Interviewer: The target is a bacterial MerR family transcriptional regulator: MTKQQHRIEITTLCRHYQVERTFFSLLSDIGLIETITIQDSLYVDETDIRLIDKIIRLHRELNINPEGIDVIINLLDRIDDLEQQLTASQNRLGLYENN

The starting antibody Fv is: VH: EVQLVESGGGLVQPGGSLRLSCATSGFTFSDDYMSWVRQPPGKALEWLGFIRNEDGIETTEYSASVKGRFSISRDNSQSILYLQMNTLRAEDSATYYCAREYNGSGALGYWGQGTSVTVSS VL: DIVMTQSPSSLAVSAGEKVTMSCKSSQSLKKEGYGTDYLAWYQQKPGQSPKLLIYWADVRFSGVPDRFTGSGSGTDFTLTINGVQAEDLAVYYCKQDASRSTFGGGTKLELK

Computed backbone of the complex, before any changes:
Amino acid sequence: MTKQQHRIEITTLCRHYQVERTFFSLLSDIGLIETITIQDSLYVDETDIRLIDKIIRLHRELNINPEGIDVIINLLDRIDDLEQQLTASQNRLGLYENN
Amino acid sequence: EVQLVESGGGLVQPGGSLRLSCATSGFTFSDDYMSWVRQPPGKALEWLGFIRNEDGIETTEYSASVKGRFSISRDNSQSILYLQMNTLRAEDSATYYCAREYNGSGALGYWGQGTSVTVSS
Amino acid sequence: DIVMTQSPSSLAVSAGEKVTMSCKSSQSLKKEGYGTDYLAWYQQKPGQSPKLLIYWADVRFSGVPDRFTGSGSGTDFTLTINGVQAEDLAVYYCKQDASRSTFGGGTKLELK
């Protein structure tokens, strides 16, 4: 396994999304994202970029503050978990009905 | 390690159909946009289309050159991307690549090795 | 569709030289609400798959050497290789992602 991990510097994201660094600091403080410090610069893992994009759209388009976005993301995760549990239960019922 | 491996290429007659597969591993496939790109021998790269992730309800977009003839789909449970090619023409002869979009940029950060398609009588 | 025009179609250089190549789009590559241009540069060595060099016009992809620099905005973009090396012999493509993606025709880099 190679240790090639793709990271992007926060300053690049600030330029792309036109937000201040404090926005990302707040996201990190409330636990929505993780940042990595390398030689006094902050980075995020590439796998978090789609989440960051979603967060920015919620913030910008719906005027939801980061704390509200945290609640929304957690509720969406809970819905996904319940859907997976429902699918698992339906598959178990199928085994009983077919066997 | 991120891997993308195309398969299903070969020789097909004009008007025929062919389905290409792209087996993926080393990343969370369902989170990513995936693209197909082709390159006729000795010619430039041509983007064919992409398919969105689960959040985007796996909707698709196509280039004008293949819209209506080609269809992109994905099987997130098996981490496989597909390209269904119908009504094939000689100008569809090319190496076909699957590619993974990098972080919402539209840019294609990871590419497969390609599979060759030849449309000939 | 947005048309991408690359120039020159080919050029020959000696190792260590500085190389620039042009990519022009028929429309602006900025999207409303974003501060970067949706333009990427790719390198394709003979017999190999393309590799991403630059995205958002001037951001190097991870692992890409510092000698590769992207610049430009709007409709005019440049890829610069500062001190060409033998392994840089390839065809270079630009691609826009502001709408349905389109590639340029490519610039072939050859060694004198």

Designer: All structures and binding outcomes here are predictions, with no affinity measurements behind them.

Interviewer: Numbering each chain sequentially, what does heavy Tyr102→Asn do?

Designer: The tyrosine rests against target Glu46. Predicted binding is greatly reduced, and no reliable pose emerges. Asparagine probably cannot replace the ring's broad packing surface.

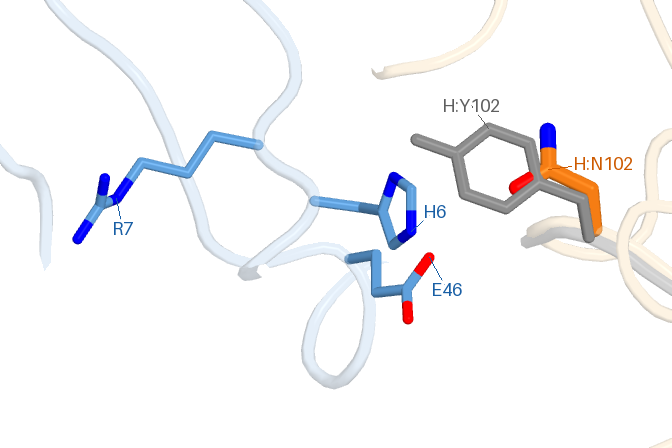
Heavy Tyr102→Asn overlaid on the earlier pose near target His6, Arg7 and Glu46, with the old side chain gray, the new orange and the target blue. Only one of the repeated predictions is pictured each time, with dashes for its possible hydrogen bonds; the discussion ignores those that don't recur across predictions.

Interviewer: And heavy Asn53→Asp/heavy Asn103→Pro/light Thr36→Ser?

Designer: Heavy Asn53 grazes target Arg50, heavy Asn103 meets Ile49, and light Thr36 contacts Arg15 and hydrogen-bonds to His16. Predicted binding improves, making this the best design so far. The replacements keep those contacts except Arg15, and heavy Tyr102 now reaches Ile49. Proline may steady the loop, but no change can be credited individually.

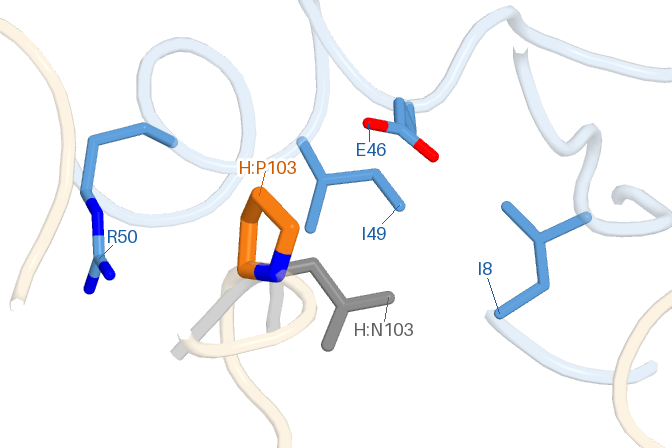
Heavy Asn103→Pro beside target Ile8, Glu46, Ile49 and Arg50.

Interviewer: Building on that, heavy Tyr33→Phe?

Designer: The tyrosine lies against target Arg50. Predicted binding is essentially unchanged, so tyrosine stays. Phenylalanine makes no lasting contact, while heavy Asp31 forms a backbone hydrogen bond with Arg50. The ring's packing seems dispensable.

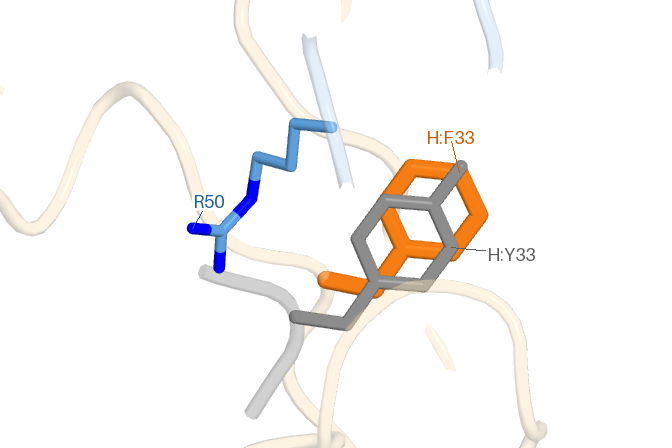
Heavy Tyr33→Phe with target Arg50.

Interviewer: What about heavy Pro103→Tyr?

Designer: Proline sits on target Ile49. The change leaves predicted binding about level, and proline is kept. Tyrosine spreads across Glu46, Thr47 and Ile49, so there is room, but wider contact brings no evident gain.

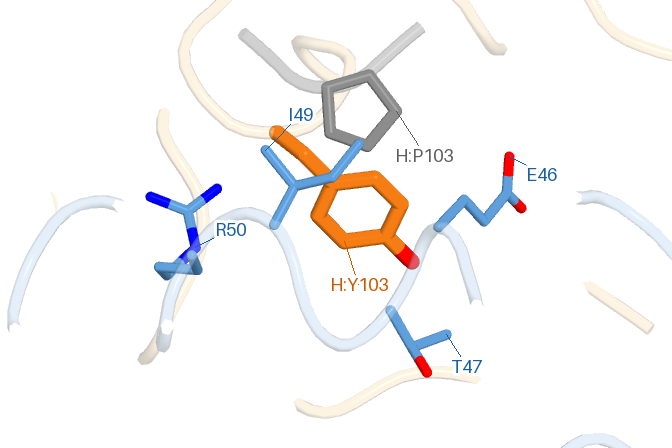
Heavy Pro103→Tyr near target Glu46, Thr47, Ile49 and Arg50.

Interviewer: How does light Gly35→Lys fare?

Designer: Glycine shares a backbone-to-backbone hydrogen bond with target His16. Predicted binding is reduced. Lysine keeps the bond and adds packing on Arg15 and Gln18, so the contacts don't explain the loss. Perhaps the loop prefers glycine's conformational freedom.

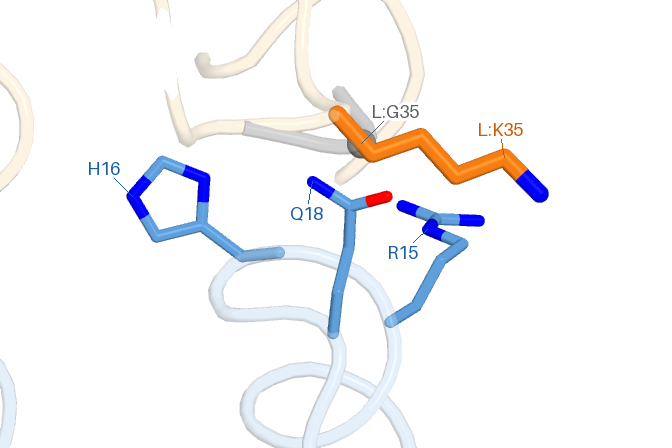
Light Gly35→Lys beside target Arg15, His16 and Gln18.

Interviewer: And next door, light Tyr34→Met?

Designer: This ring covers target His16 and Tyr17. Predicted binding holds steady, and tyrosine remains. Methionine covers the same residues, suggesting that a flexible hydrophobic side chain can also serve.

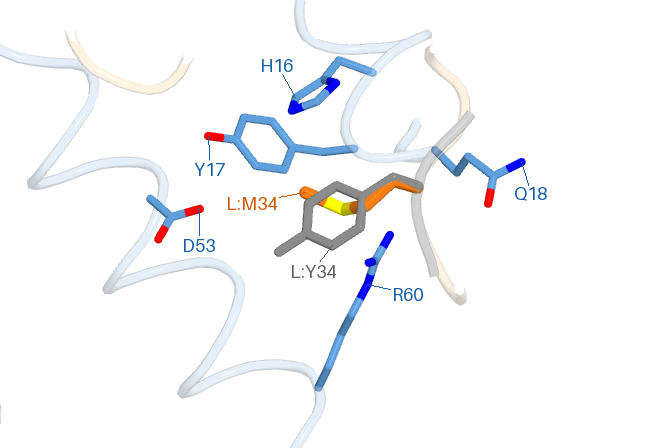
Light Tyr34→Met near target His16, Tyr17, Gln18, Asp53 and Arg60.

Interviewer: What happens with heavy Tyr102→Lys?

Designer: In the best design so far, the tyrosine contacts target Glu46 and Ile49. Predicted binding falls sharply, with no dependable pose. Lysine could in principle pair with Glu46, but charge apparently cannot substitute for the ring.

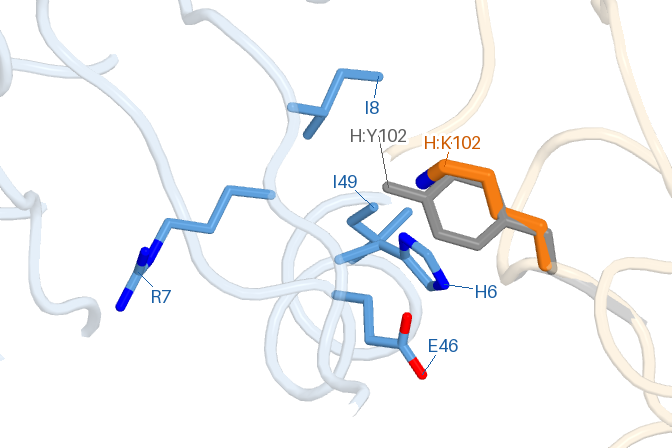
Heavy Tyr102→Lys overlaid on the earlier pose near target His6, Arg7, Ile8, Glu46 and Ile49.

Interviewer: And light Trp56→His?

Designer: Tryptophan spans target Ile8, Thr12, Leu13 and His16. This variant has much reduced predicted binding and no convincing placement. Histidine is probably too small and polar to cover that partly hydrophobic patch.

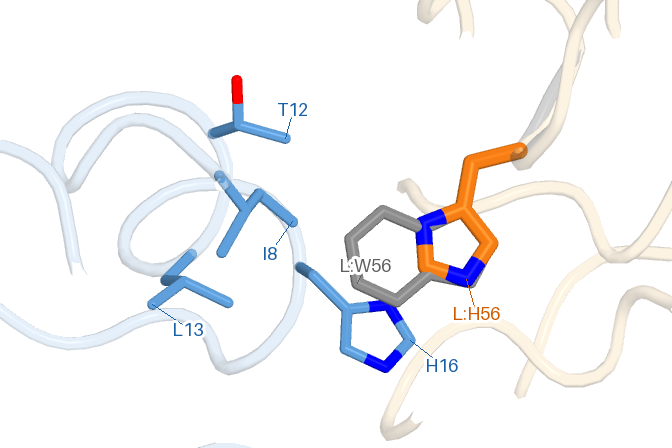
Light Trp56→His overlaid on the earlier pose near target Ile8, Thr12, Leu13 and His16.

Interviewer: Take heavy Tyr33→Arg/light Gly35→Glu/light Ser36→Asp.

Designer: Heavy Tyr33 touches target Arg50, while both light residues hydrogen-bond to His16. Together, the changes greatly reduce predicted binding. Both His16 bonds survive, glutamate bonds to Gln18, and aspartate forms a salt bridge with Arg15. However, arginine finds no stable partner and light Trp56 loses Leu13. Burying charge beside His16 may be costly, though the cause isn't isolated.

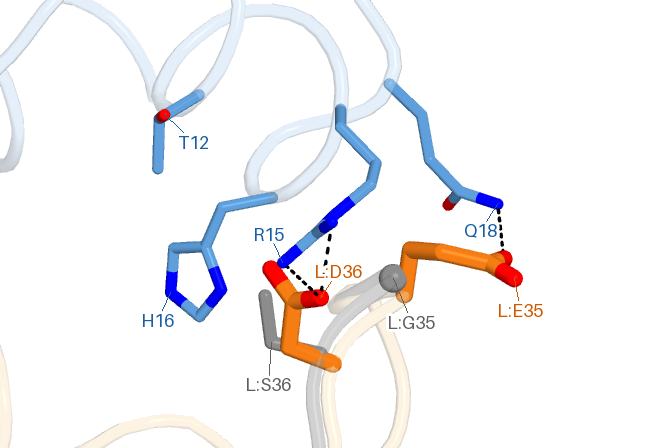
Light Gly35→Glu/light Ser36→Asp near target Thr12, Arg15, His16 and Gln18.

Interviewer: What of heavy Tyr110→Asp/light Gly33→Pro/light Tyr34→Asn?

Designer: Heavy Tyr110 hydrogen-bonds to target His6 and Glu46, light Gly33 bonds through its backbone to Arg60, and light Tyr34 covers His16 and Tyr17. Predicted binding is reduced. Aspartate and proline lose those contacts, asparagine makes a backbone hydrogen bond with Gln18 instead, and light Gly35 releases His16. Any of these losses could contribute, and new bonds elsewhere apparently don't compensate.

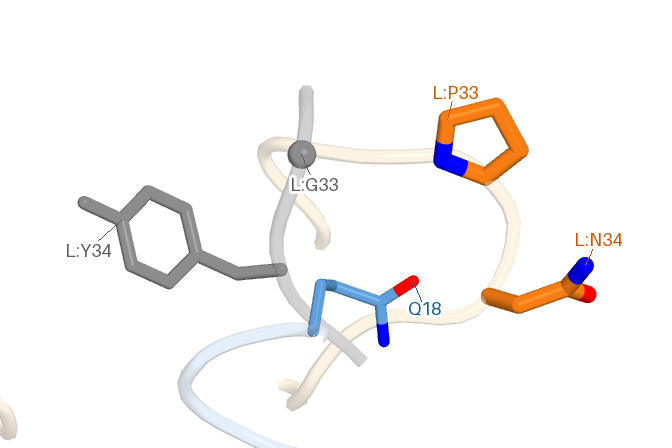
Light Tyr34→Asn/light Gly33→Pro near target Gln18, with the old binder overlaid on the new pose.

Interviewer: And light Gly33→Asn/light Gly35→Met/light Ser62→Gln?

Designer: The glycines make backbone bonds with target Arg60 and His16 respectively, and serine brushes His6 and Arg7. Here predicted binding drops. Both bonds persist, methionine meets Gln18, and glutamine lies on His6 while bonding to the backbone of Gln5 and Arg7. The contacts offer no explanation, though replacing light Gly35 is again a suspect.

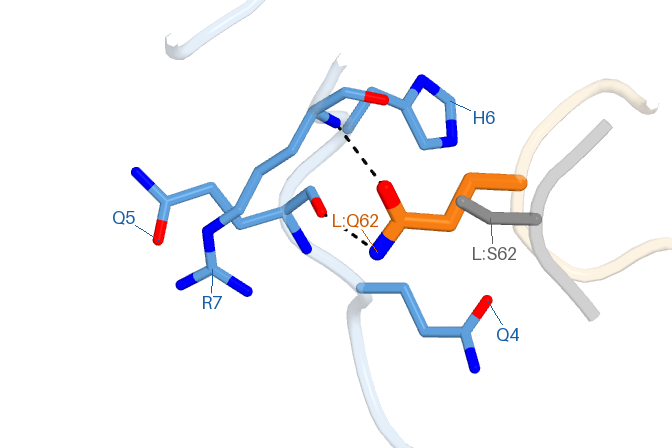
Light Ser62→Gln beside target Gln4, Gln5, His6 and Arg7.

Interviewer: How about heavy Tyr33→Arg/light Gly35→Glu/light Asp58→Glu?

Designer: Heavy Tyr33 meets target Arg50, light Gly35 bonds to His16, and light Asp58 forms a salt bridge with Arg15. The result is reduced predicted binding. The bond and bridge remain, but arginine makes no consistent contact and light Val59 leaves Thr12. The decline is milder than when the first two changes accompany light Ser36→Asp, hinting that aspartate there is unfavorable.

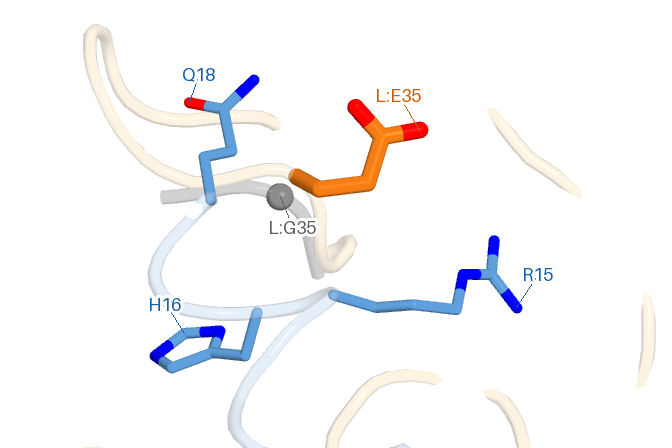
Light Gly35→Glu near target Arg15, His16 and Gln18.

Interviewer: And heavy Tyr102→His/light Gly35→Asp/light Ser62→Asp?

Designer: The original residues respectively pack against target Glu46 and Ile49, bond to His16, and skim His6 and Arg7. Predicted binding is far weaker, without a trustworthy pose. That resembles the earlier polar replacements of heavy Tyr102, but the light changes could share the blame.

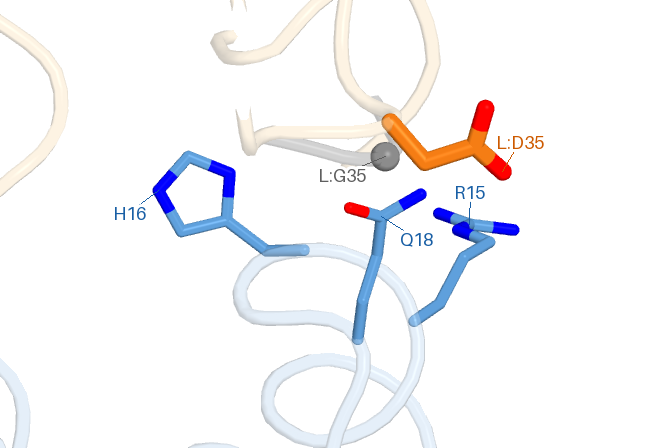
Light Gly35→Asp with target Arg15, His16 and Gln18.

Interviewer: What does heavy Tyr33→Glu do?

Designer: It replaces the ring lying on target Arg50. Predicted binding scarcely moves, so tyrosine stays. Despite its complementary charge, glutamate only grazes Arg50, and heavy Asp31 again makes its backbone bond there. This position appears to contribute little.

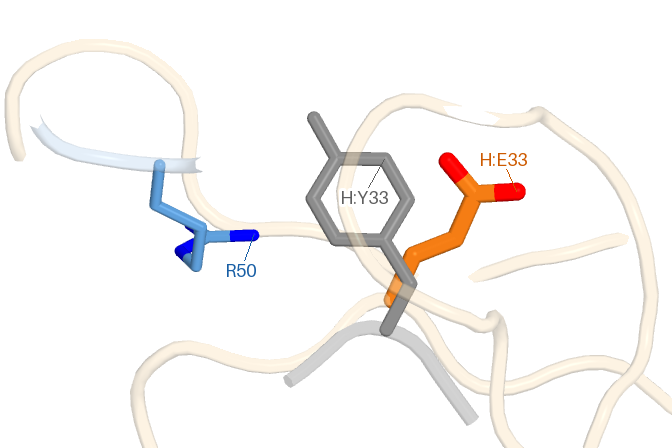
Heavy Tyr33→Glu with target Arg50.

Interviewer: And light Gly33→His?

Designer: Glycine's backbone bonds to target Arg60. Predicted binding is about the same, and glycine is retained. Histidine preserves the bond and leans on Arg60, as though there is spare room but little to gain from filling it.

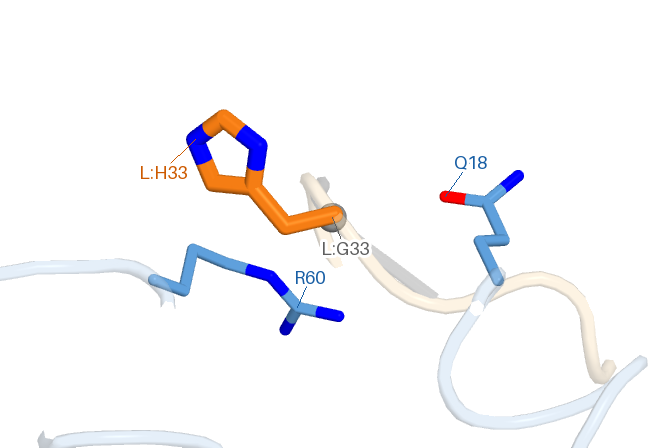
Light Gly33→His near target Gln18 and Arg60.

Interviewer: What about heavy Gly104→Val?

Designer: Glycine makes only glancing contact with target His16, Ile49 and Arg50. Predicted binding is improved, and this becomes the best design so far. Valine packs against Ile49 and Asp53, plausibly filling a gap with its compact hydrophobic side chain. Heavy Pro103 also reaches Glu46 and heavy Asp31 bonds to Arg50, although light Trp56 loses Leu13.

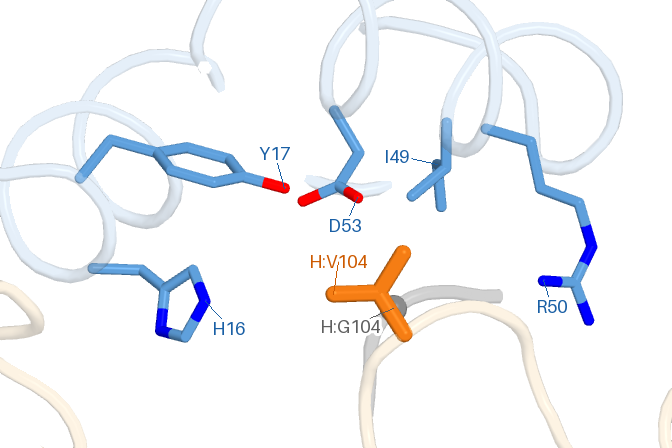
Heavy Gly104→Val among target His16, Tyr17, Ile49, Arg50 and Asp53.

Interviewer: On that background, heavy Tyr102→Phe?

Designer: The tyrosine now touches target His6, Glu46 and Ile49. Predicted binding is effectively unchanged, so tyrosine is kept. Phenylalanine contacts His6, Ile8 and Glu46. Given the asparagine, lysine and histidine variants, the hydrophobic aromatic ring seems to matter and its hydroxyl does not.

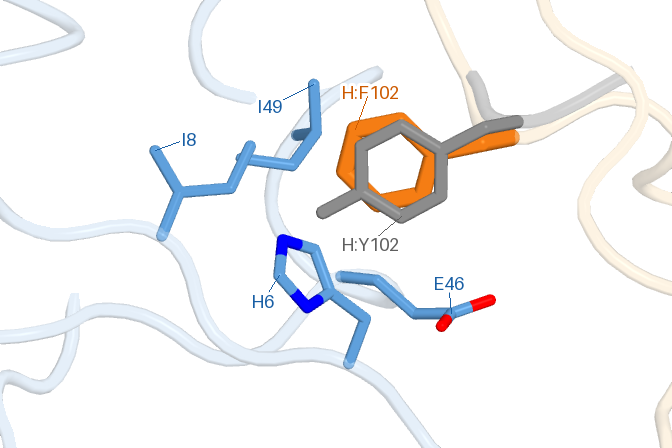
Heavy Tyr102→Phe near target His6, Ile8, Glu46 and Ile49.

Interviewer: Which design is best overall?

Designer: The one carrying heavy Asn53→Asp/heavy Asn103→Pro/heavy Gly104→Val/light Thr36→Ser. Its predicted binding is greatly improved over the start, with moderate confidence in the modelled interface.

Its sequence is: VH: EVQLVESGGGLVQPGGSLRLSCATSGFTFSDDYMSWVRQPPGKALEWLGFIRDEDGIETTEYSASVKGRFSISRDNSQSILYLQMNTLRAEDSATYYCAREYPVSGALGYWGQGTSVTVSS VL: DIVMTQSPSSLAVSAGEKVTMSCKSSQSLKKEGYGSDYLAWYQQKPGQSPKLLIYWADVRFSGVPDRFTGSGSGTDFTLTINGVQAEDLAVYYCKQDASRSTFGGGTKLELK

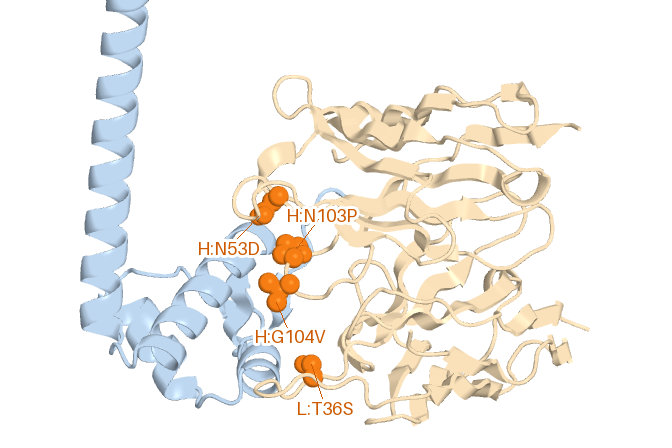
The whole final complex, with the target pale blue, the binder pale orange and side chains differing from the start as orange spheres.

Interviewer: What does this target want from a binder?

Designer: The predictions favor two aromatic anchors: tyrosine or phenylalanine at heavy 102, by target His6 and Glu46, and tryptophan at light 56, over Ile8, Thr12 and His16. They also favor a compact hydrophobic residue, valine, at heavy 104 against Ile49 and Asp53.

Around target His16, they favor glycine at light 35, a small neutral hydrogen-bonding residue at light 36, and tyrosine or methionine at light 34. The final model also pairs light Asp58 with target Arg15, and heavy Arg100 and Tyr110 with target Glu46, though no variant isolates their contributions.

Heavy 33, heavy 103 and light 33 tolerate the single changes tried. The predictions argue against smaller or more polar residues at the anchors, against replacing light Gly35, and against adding charges simply because an opposite charge lies nearby.